Client: My target is a cytoplasmic protein from an unclassified Streptomyces, possibly just one domain of it.

Target: MNSPLPGESGCELMERLAEDLRKSIKKTEKQAADLAHRIAVLEAQSPPDEQQIKALKQTLAVVEAKLEEERRALADLETVISENC

Starting antibody Fv: VH: DVQLQESGPSLVKPSQTLSLTCSVTGDSITSNIWSWIRKFPGNRLEYMGYVMLGGSAVYNPSLKSRISITRDTSKNQYYLDLNSVTTEDTATYYCANLSLQYWGQGTLVTVSA VL: DIVLTQSPATLSVTPGNSVSLSCRASQSVENDLHWYQQKSHESPRLLIKAATDLMSGIPSRFSGSGSGTDFTLSINSVETEDFGMYFCQQYDSPPPTFGGGTKLEIK

A model of the two together, with the target as the first chain:
């Protein structure tokens, strides 16, 4: 992942890594959306399943943290690209 | 008994930022996922995005460069900022929970010179 | 994005008669298809979740059916309070999307 391809400049490598991050962010956003939807469905039940809702919210918090880390990494990389390419 | 209420300006000039507030009562804003939806003239509905439990947001890709959804947990409010508006952003804006079961009353925002 | 196509665009009906509204998805949304009613100057109201599940407080003359790509909202014996817009909405695949709506109006 972090190694250049043959003939790839440093700028080309960074642009490829940025695109890989964009794809990962889309996947992570889908994971978050799917969990959020499941939580919303459970919260609408009568009575709501409080234990399962709590468990899914904990999982969503982990996915949310991953999304935030990926977004920060992409923003940092895009800044480096902008300044050096 | 969750209740949502939109507030903000009804008129915004082109190129400005449209900023709206949703006030939530009957639940803590950190306990749910909250969204923004808009309805254009002609009755087309568009899902704009949502803010998650920790405050991160997910946006409709069609808006991603112009939209920001944030919150203030001390005020139990969440916000919509839509940058660089045009007359095509004229719509009724709604806040709602993620599953779109509870909606605010809606606020008409007109974008006009 | 999943496209939801509602038909007809407008449906004229005399109160007391029954109607069916169609929503077709561009790909399967399983049962994650929801129906909303919106009257003039009001916010949307969720009628039916998960294709078939009638929400609390919604009159039993409303029912939903279908799965996959083809869905129907039925109203038995339309009442004057039922006129307005009806939207379908999916959340099976982000982003959530809405159909273009069916206007139910008095004949």

What is the site like?

Consultant: It is mostly helical. Small and nonpolar residues, including Ala33, Ala36, Ala40, Val41 and Leu60, lie among His37, Lys57, Arg71 and several glutamates. Antibody residues are marked HC (heavy chain) or LC (light chain) and numbered sequentially along each; unmarked residues are the target's. Every structure and binding effect here is computed, not measured.

Client: What does LC P94Q do?

Consultant: Predicted binding is essentially unchanged. Glutamine rests against Ala33 in CDR-L3 just as proline does, so the starting design remains the running best.

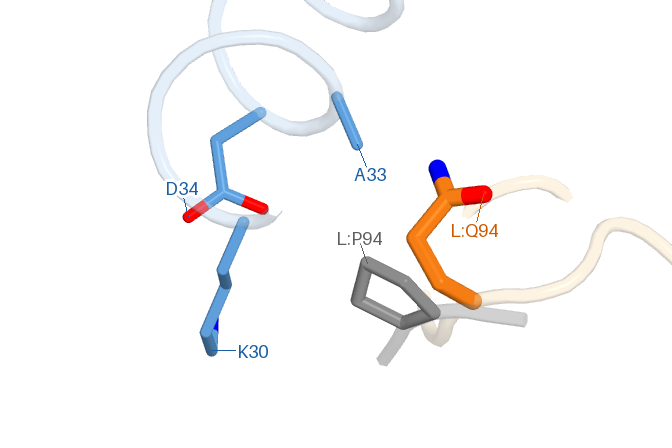
LC P94Q near Ala33, with the old side chain gray, the new one orange and target residues blue. Here and below, any dashes link polar atoms that lie close in one sampled model; the description keeps to bonds found in a majority of the models.

Client: And HC S31P, L53F and G54N together?

Consultant: Predicted binding is greatly reduced, and the variant cannot be placed reliably. The original residues make backbone hydrogen bonds, HC Ser31 to Lys57 and the other two to Glu64. Proline and the loss of glycine may distort these loops, but no single mutation can be blamed.

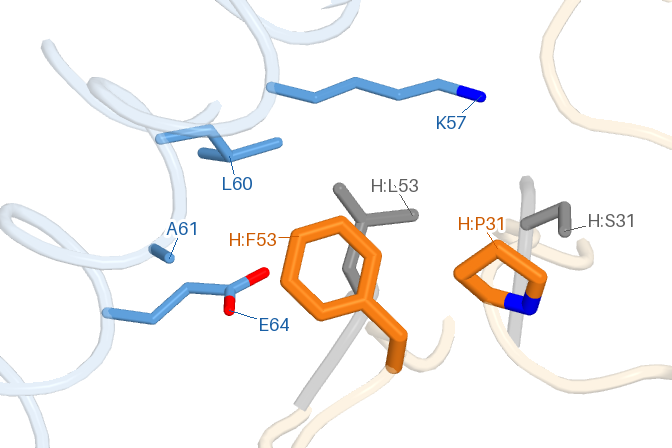
HC L53F and S31P with Lys57, Leu60 and Glu64.

Client: What about LC D32Y?

Consultant: Predicted binding is improved, making this the running best. This CDR-L1 position trades a hydrogen bond to His37 for contact with Val41, whose nonpolar side chain probably suits a ring better than a carboxylate.

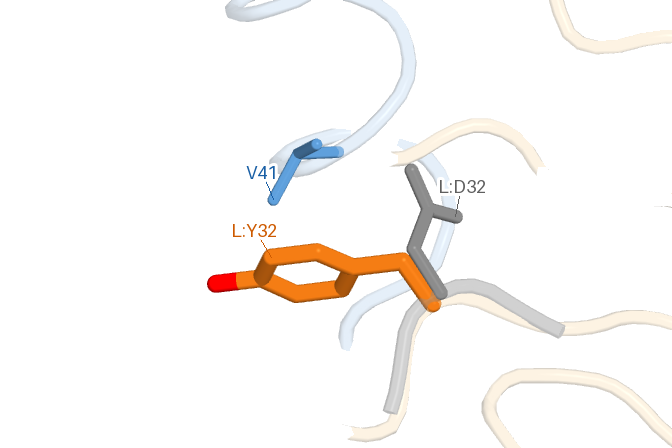
LC D32Y beside Val41, with the old binder laid onto the new pose.

Client: Suppose I add HC S31R, N32D and G54Y?

Consultant: Predicted binding is sharply reduced, with no trustworthy pose. Arginine might repel Lys57, which HC Asn32 only grazes, and tyrosine might crowd the turn that bonds to Glu64. Their effects cannot be separated.

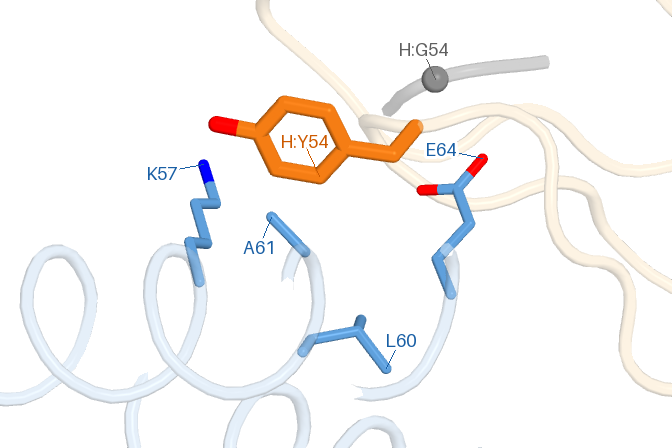
HC G54Y near Leu60 and Glu64, laid onto the earlier pose.

Client: And HC S31D alone?

Consultant: It leaves predicted binding about the same and is not kept. The bond to Lys57 survives, as expected of a backbone contact. Elsewhere, LC Lys49 gains a hydrogen bond to the Ala44 backbone, without evident benefit.

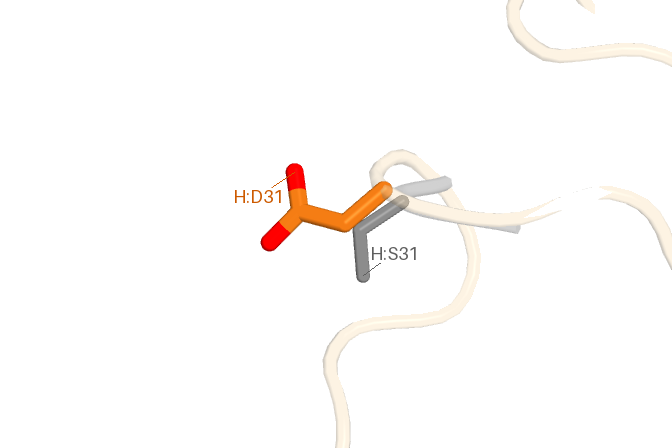
HC S31D, with no target residue close enough to be drawn.

Client: How do HC L98N and LC D92N fare?

Consultant: Predicted binding is greatly improved, and both enter the running best. In CDR-H3, leucine's contacts with Ala36, Ile39 and Ala40 give way to a hydrogen bond to the Ala36 backbone. LC position 92 loses its charge and its faint contact with His37. Shedding an acid may help against a glutamate-rich site, but either mutation could be responsible.

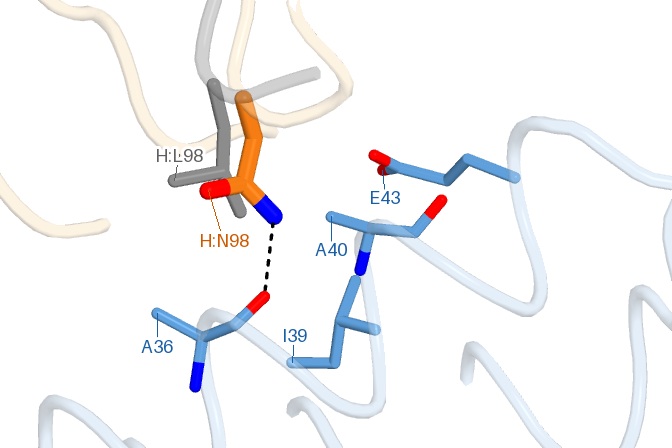
HC L98N with Ala36, Ile39 and Ala40.

Client: What about HC L53K and N98H with LC S56L?

Consultant: Predicted binding is much reduced, and no dependable pose emerges. Lysine replaces a leucine lying against Lys57, inviting repulsion, while histidine may be too bulky beside Ala36. LC Ser56 has no lasting target contact to lose.

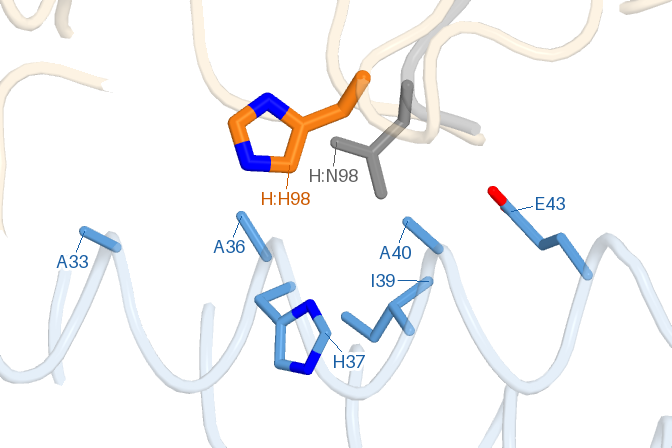
HC N98H near Ala36 and Ala40, laid onto the earlier pose.

Client: And HC Y50F and N98G with LC Y32K?

Consultant: Predicted binding is improved, so all three join the running best. HC Phe50 gives up tyrosine's hydrogen bond to the Ala33 backbone and lies against Ala33 and Ala36. HC Gly98 loses the Ala36 bond and just brushes Ala40. LC Lys32 reaches Val41, which the tyrosine by now no longer holds steadily. HC Ser99 also gains a hydrogen bond to Glu43, and LC Tyr91 meets Ala44. The surfaces may be fitting more closely, though the credit cannot be divided.

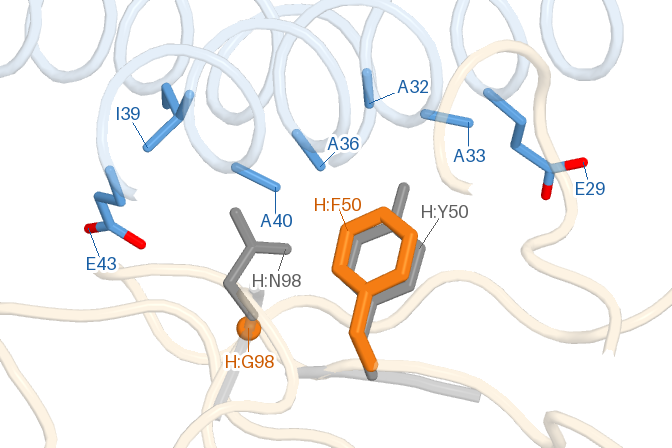
HC Y50F and N98G with Ala33, Ala36, Ala40 and Glu43.

Client: What happens with HC S56D?

Consultant: Predicted binding is reduced, so the serine stays. Its CDR-H2 side chain hydrogen-bonds to Glu64 and Glu68. Aspartate keeps the backbone bond to Glu64 but loses those side-chain bonds and puts negative charge beside both acids, which probably repel it.

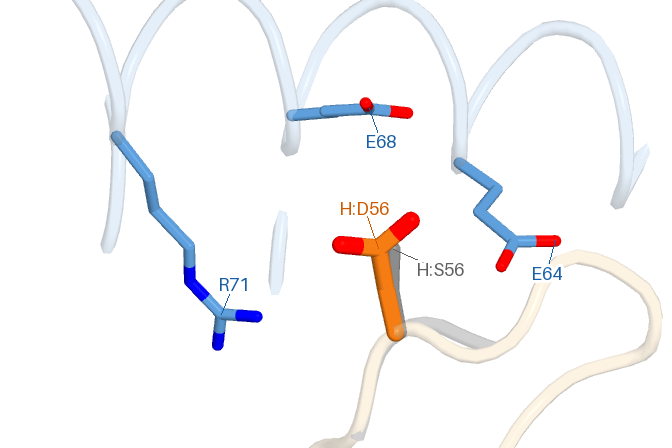
HC S56D with Glu64, Glu68 and Arg71.

Client: And HC I33F?

Consultant: Predicted binding is strongly reduced. Isoleucine in CDR-H1 spans Ala36 and Leu60, whereas phenylalanine touches Ala36 and Ile39 and loses Leu60. LC Tyr91 also leaves Ala44, suggesting that the ring disturbs the wider fit.

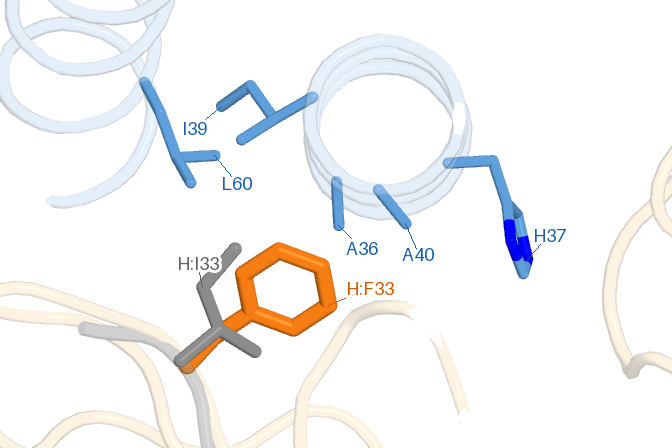
HC I33F with Ala36, Ile39 and Leu60.

Client: What about HC I33V with S99E?

Consultant: Here predicted binding is greatly reduced. The shorter valine keeps Ala36 but misses Leu60, and glutamate replaces the Glu43 hydrogen bond with a likely repulsion. LC Tyr91 gains His37, but LC Lys32 loses Val41 and LC Lys49 loses its bonds to Gln45 and Ser46. Either mutation could contribute.

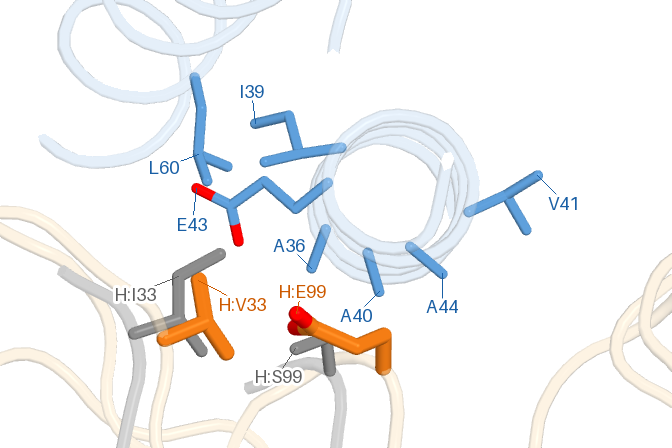
HC S99E and I33V with Ala36, Glu43 and Leu60.

Client: And HC M52K with S99N?

Consultant: Predicted binding is severely reduced, and the pose is uncertain. Methionine in CDR-H2 nestles against Ala32, Leu60 and Glu64, where a charge may be hard to bury. Asparagine may also fit less well than serine beside Ala40 and Glu43.

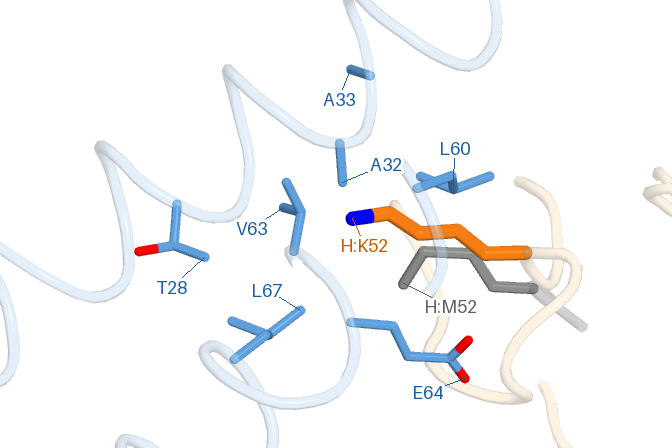
HC M52K near Ala32, Leu60 and Glu64, laid onto the earlier pose.

Client: How about HC G55D with LC K49D and S93I?

Consultant: The variant has no reliable placement, and predicted binding is much reduced. HC Gly55 bonds through its backbone to Glu64, an unpromising neighbor for aspartate. Framework residue LC Lys49 hydrogen-bonds to Ser46 and the Ala44 and Gln45 backbone, which a short acid probably cannot reproduce. LC Ser93 only skims His37.

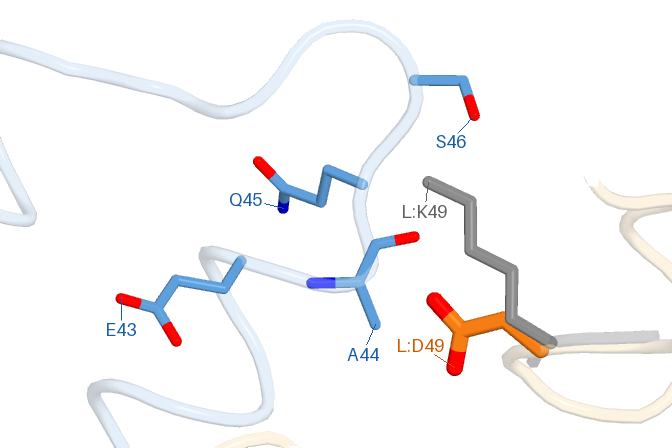
LC K49D near Ala44, Gln45 and Ser46, laid onto the earlier pose.

Client: And HC I33M with L53F?

Consultant: Predicted binding is heavily reduced, although both positions gain contacts. Methionine adds Ile39 to Ala36 and Leu60; phenylalanine keeps Lys57 and adds Leu60 and a backbone bond to Glu64. However, HC Ser31 and Asn32 lose their hydrogen bonds to Lys57, and HC Val58 loses Glu29. The larger side chains may be displacing their neighbors.

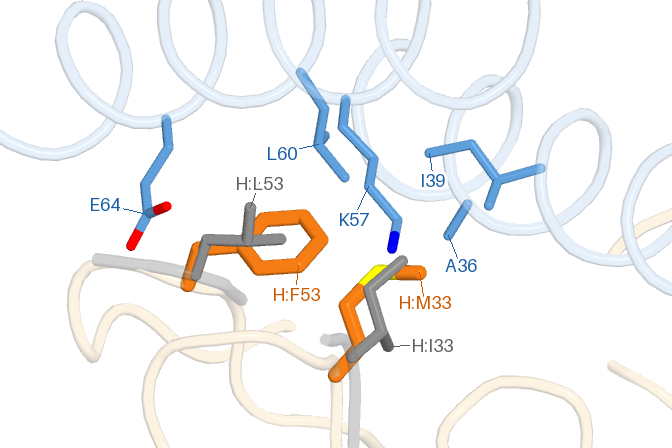
HC I33M and L53F with Ala36, Ile39, Lys57 and Leu60.

Client: What does HC M52R do alone?

Consultant: Predicted binding is greatly reduced, with no credible pose. Although Glu64 offers an opposite charge, this spot between Ala32 and Leu60 seems to need a nonpolar side chain, consistent with the lysine variant.

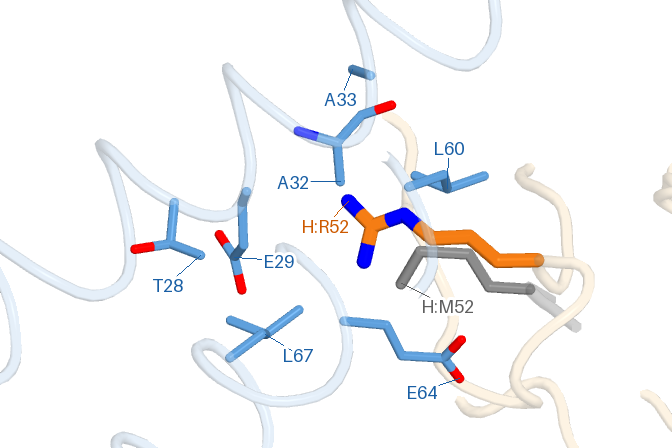
HC M52R near Ala32, Leu60 and Glu64, laid onto the earlier pose.

Client: And HC Q101E?

Consultant: Predicted binding is reduced. This CDR-H3 glutamine lightly touches Glu43 and Ala44, and glutamate makes no steady contact. So small a contact loss explains little, though repulsion from Glu43 is plausible.

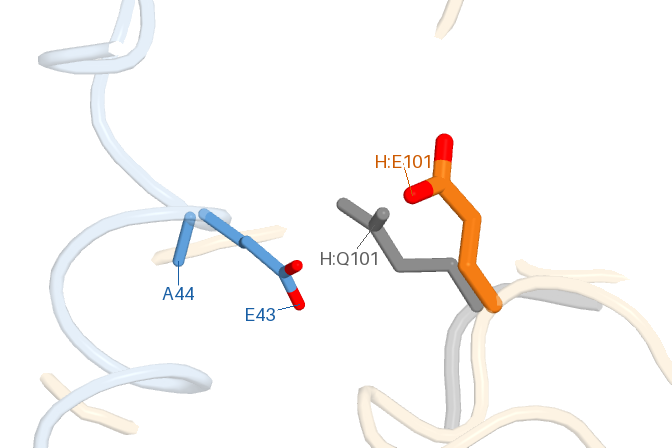
HC Q101E with Glu43 and Ala44.

Client: What about HC S56V, S99P and Q101E?

Consultant: Together they leave predicted binding greatly reduced. Valine adds contact with Leu67 but has no hydroxyl for Glu64 and Glu68. Proline stays against Ala40 and Glu43 without the hydrogen bond, HC Glu101 grazes Glu43 and Ala44, and LC Tyr91 loses Ala44. Losing both serine hydroxyls probably adds to the cost of the acid.

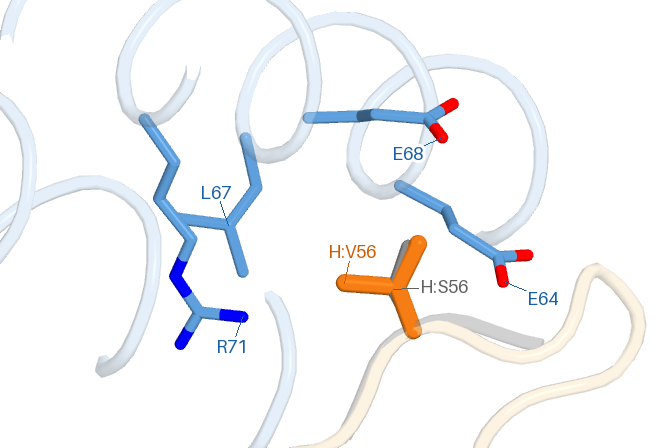
HC S56V with Glu64, Leu67 and Glu68.

Client: Which design is best overall?

Consultant: The one carrying HC Y50F and L98G with LC D32K and D92N. Its predicted binding is greatly improved over the start, and its modelled interface is confident.

Final Fv: VH: DVQLQESGPSLVKPSQTLSLTCSVTGDSITSNIWSWIRKFPGNRLEYMGFVMLGGSAVYNPSLKSRISITRDTSKNQYYLDLNSVTTEDTATYYCANGSLQYWGQGTLVTVSA VL: DIVLTQSPATLSVTPGNSVSLSCRASQSVENKLHWYQQKSHESPRLLIKAATDLMSGIPSRFSGSGSGTDFTLSINSVETEDFGMYFCQQYNSPPPTFGGGTKLEIK

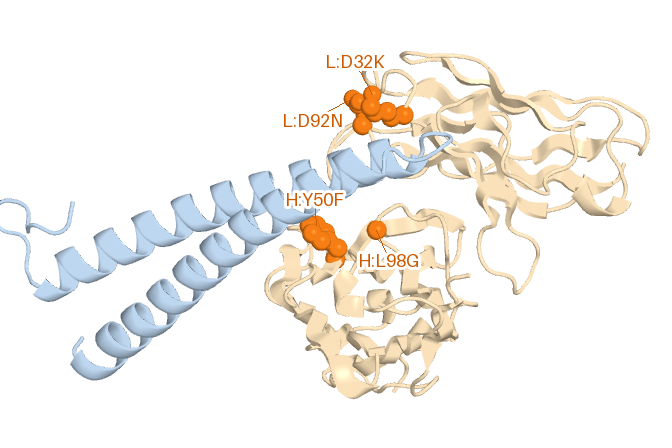
The final complex, with the target pale blue, the binder pale orange and side chains differing from the start as orange spheres.

Client: So what does this target want?

Consultant: The predictions favor a close nonpolar fit over Ala32, Ala33, Ala36 and Leu60, supplied by HC Ile33, Phe50 and Met52, with HC Leu53 against Lys57. Position 98 of HC does well with glycine or asparagine, though both are seen only alongside other mutations.

Around that core, they favor small hydrogen-bonding residues: HC Gly54, Gly55 and Ser56 at Glu64, HC Ser56 also at Glu68, and HC Ser99 at Glu43. HC Ser31 and Asn32 hold Lys57, HC Ala57 bonds through its backbone to Arg71, and HC Lys64 forms a salt bridge with Glu29. LC Lys32 and Tyr91 cover Val41, while LC Lys49 reaches Ala44 through Ser46. HC position 31 tolerates aspartate, and LC position 94 glutamine.

The predictions disfavor acids near Glu43, Glu64 and Glu68, positive charge at HC position 52, and replacing HC Ile33, particularly with an aromatic ring.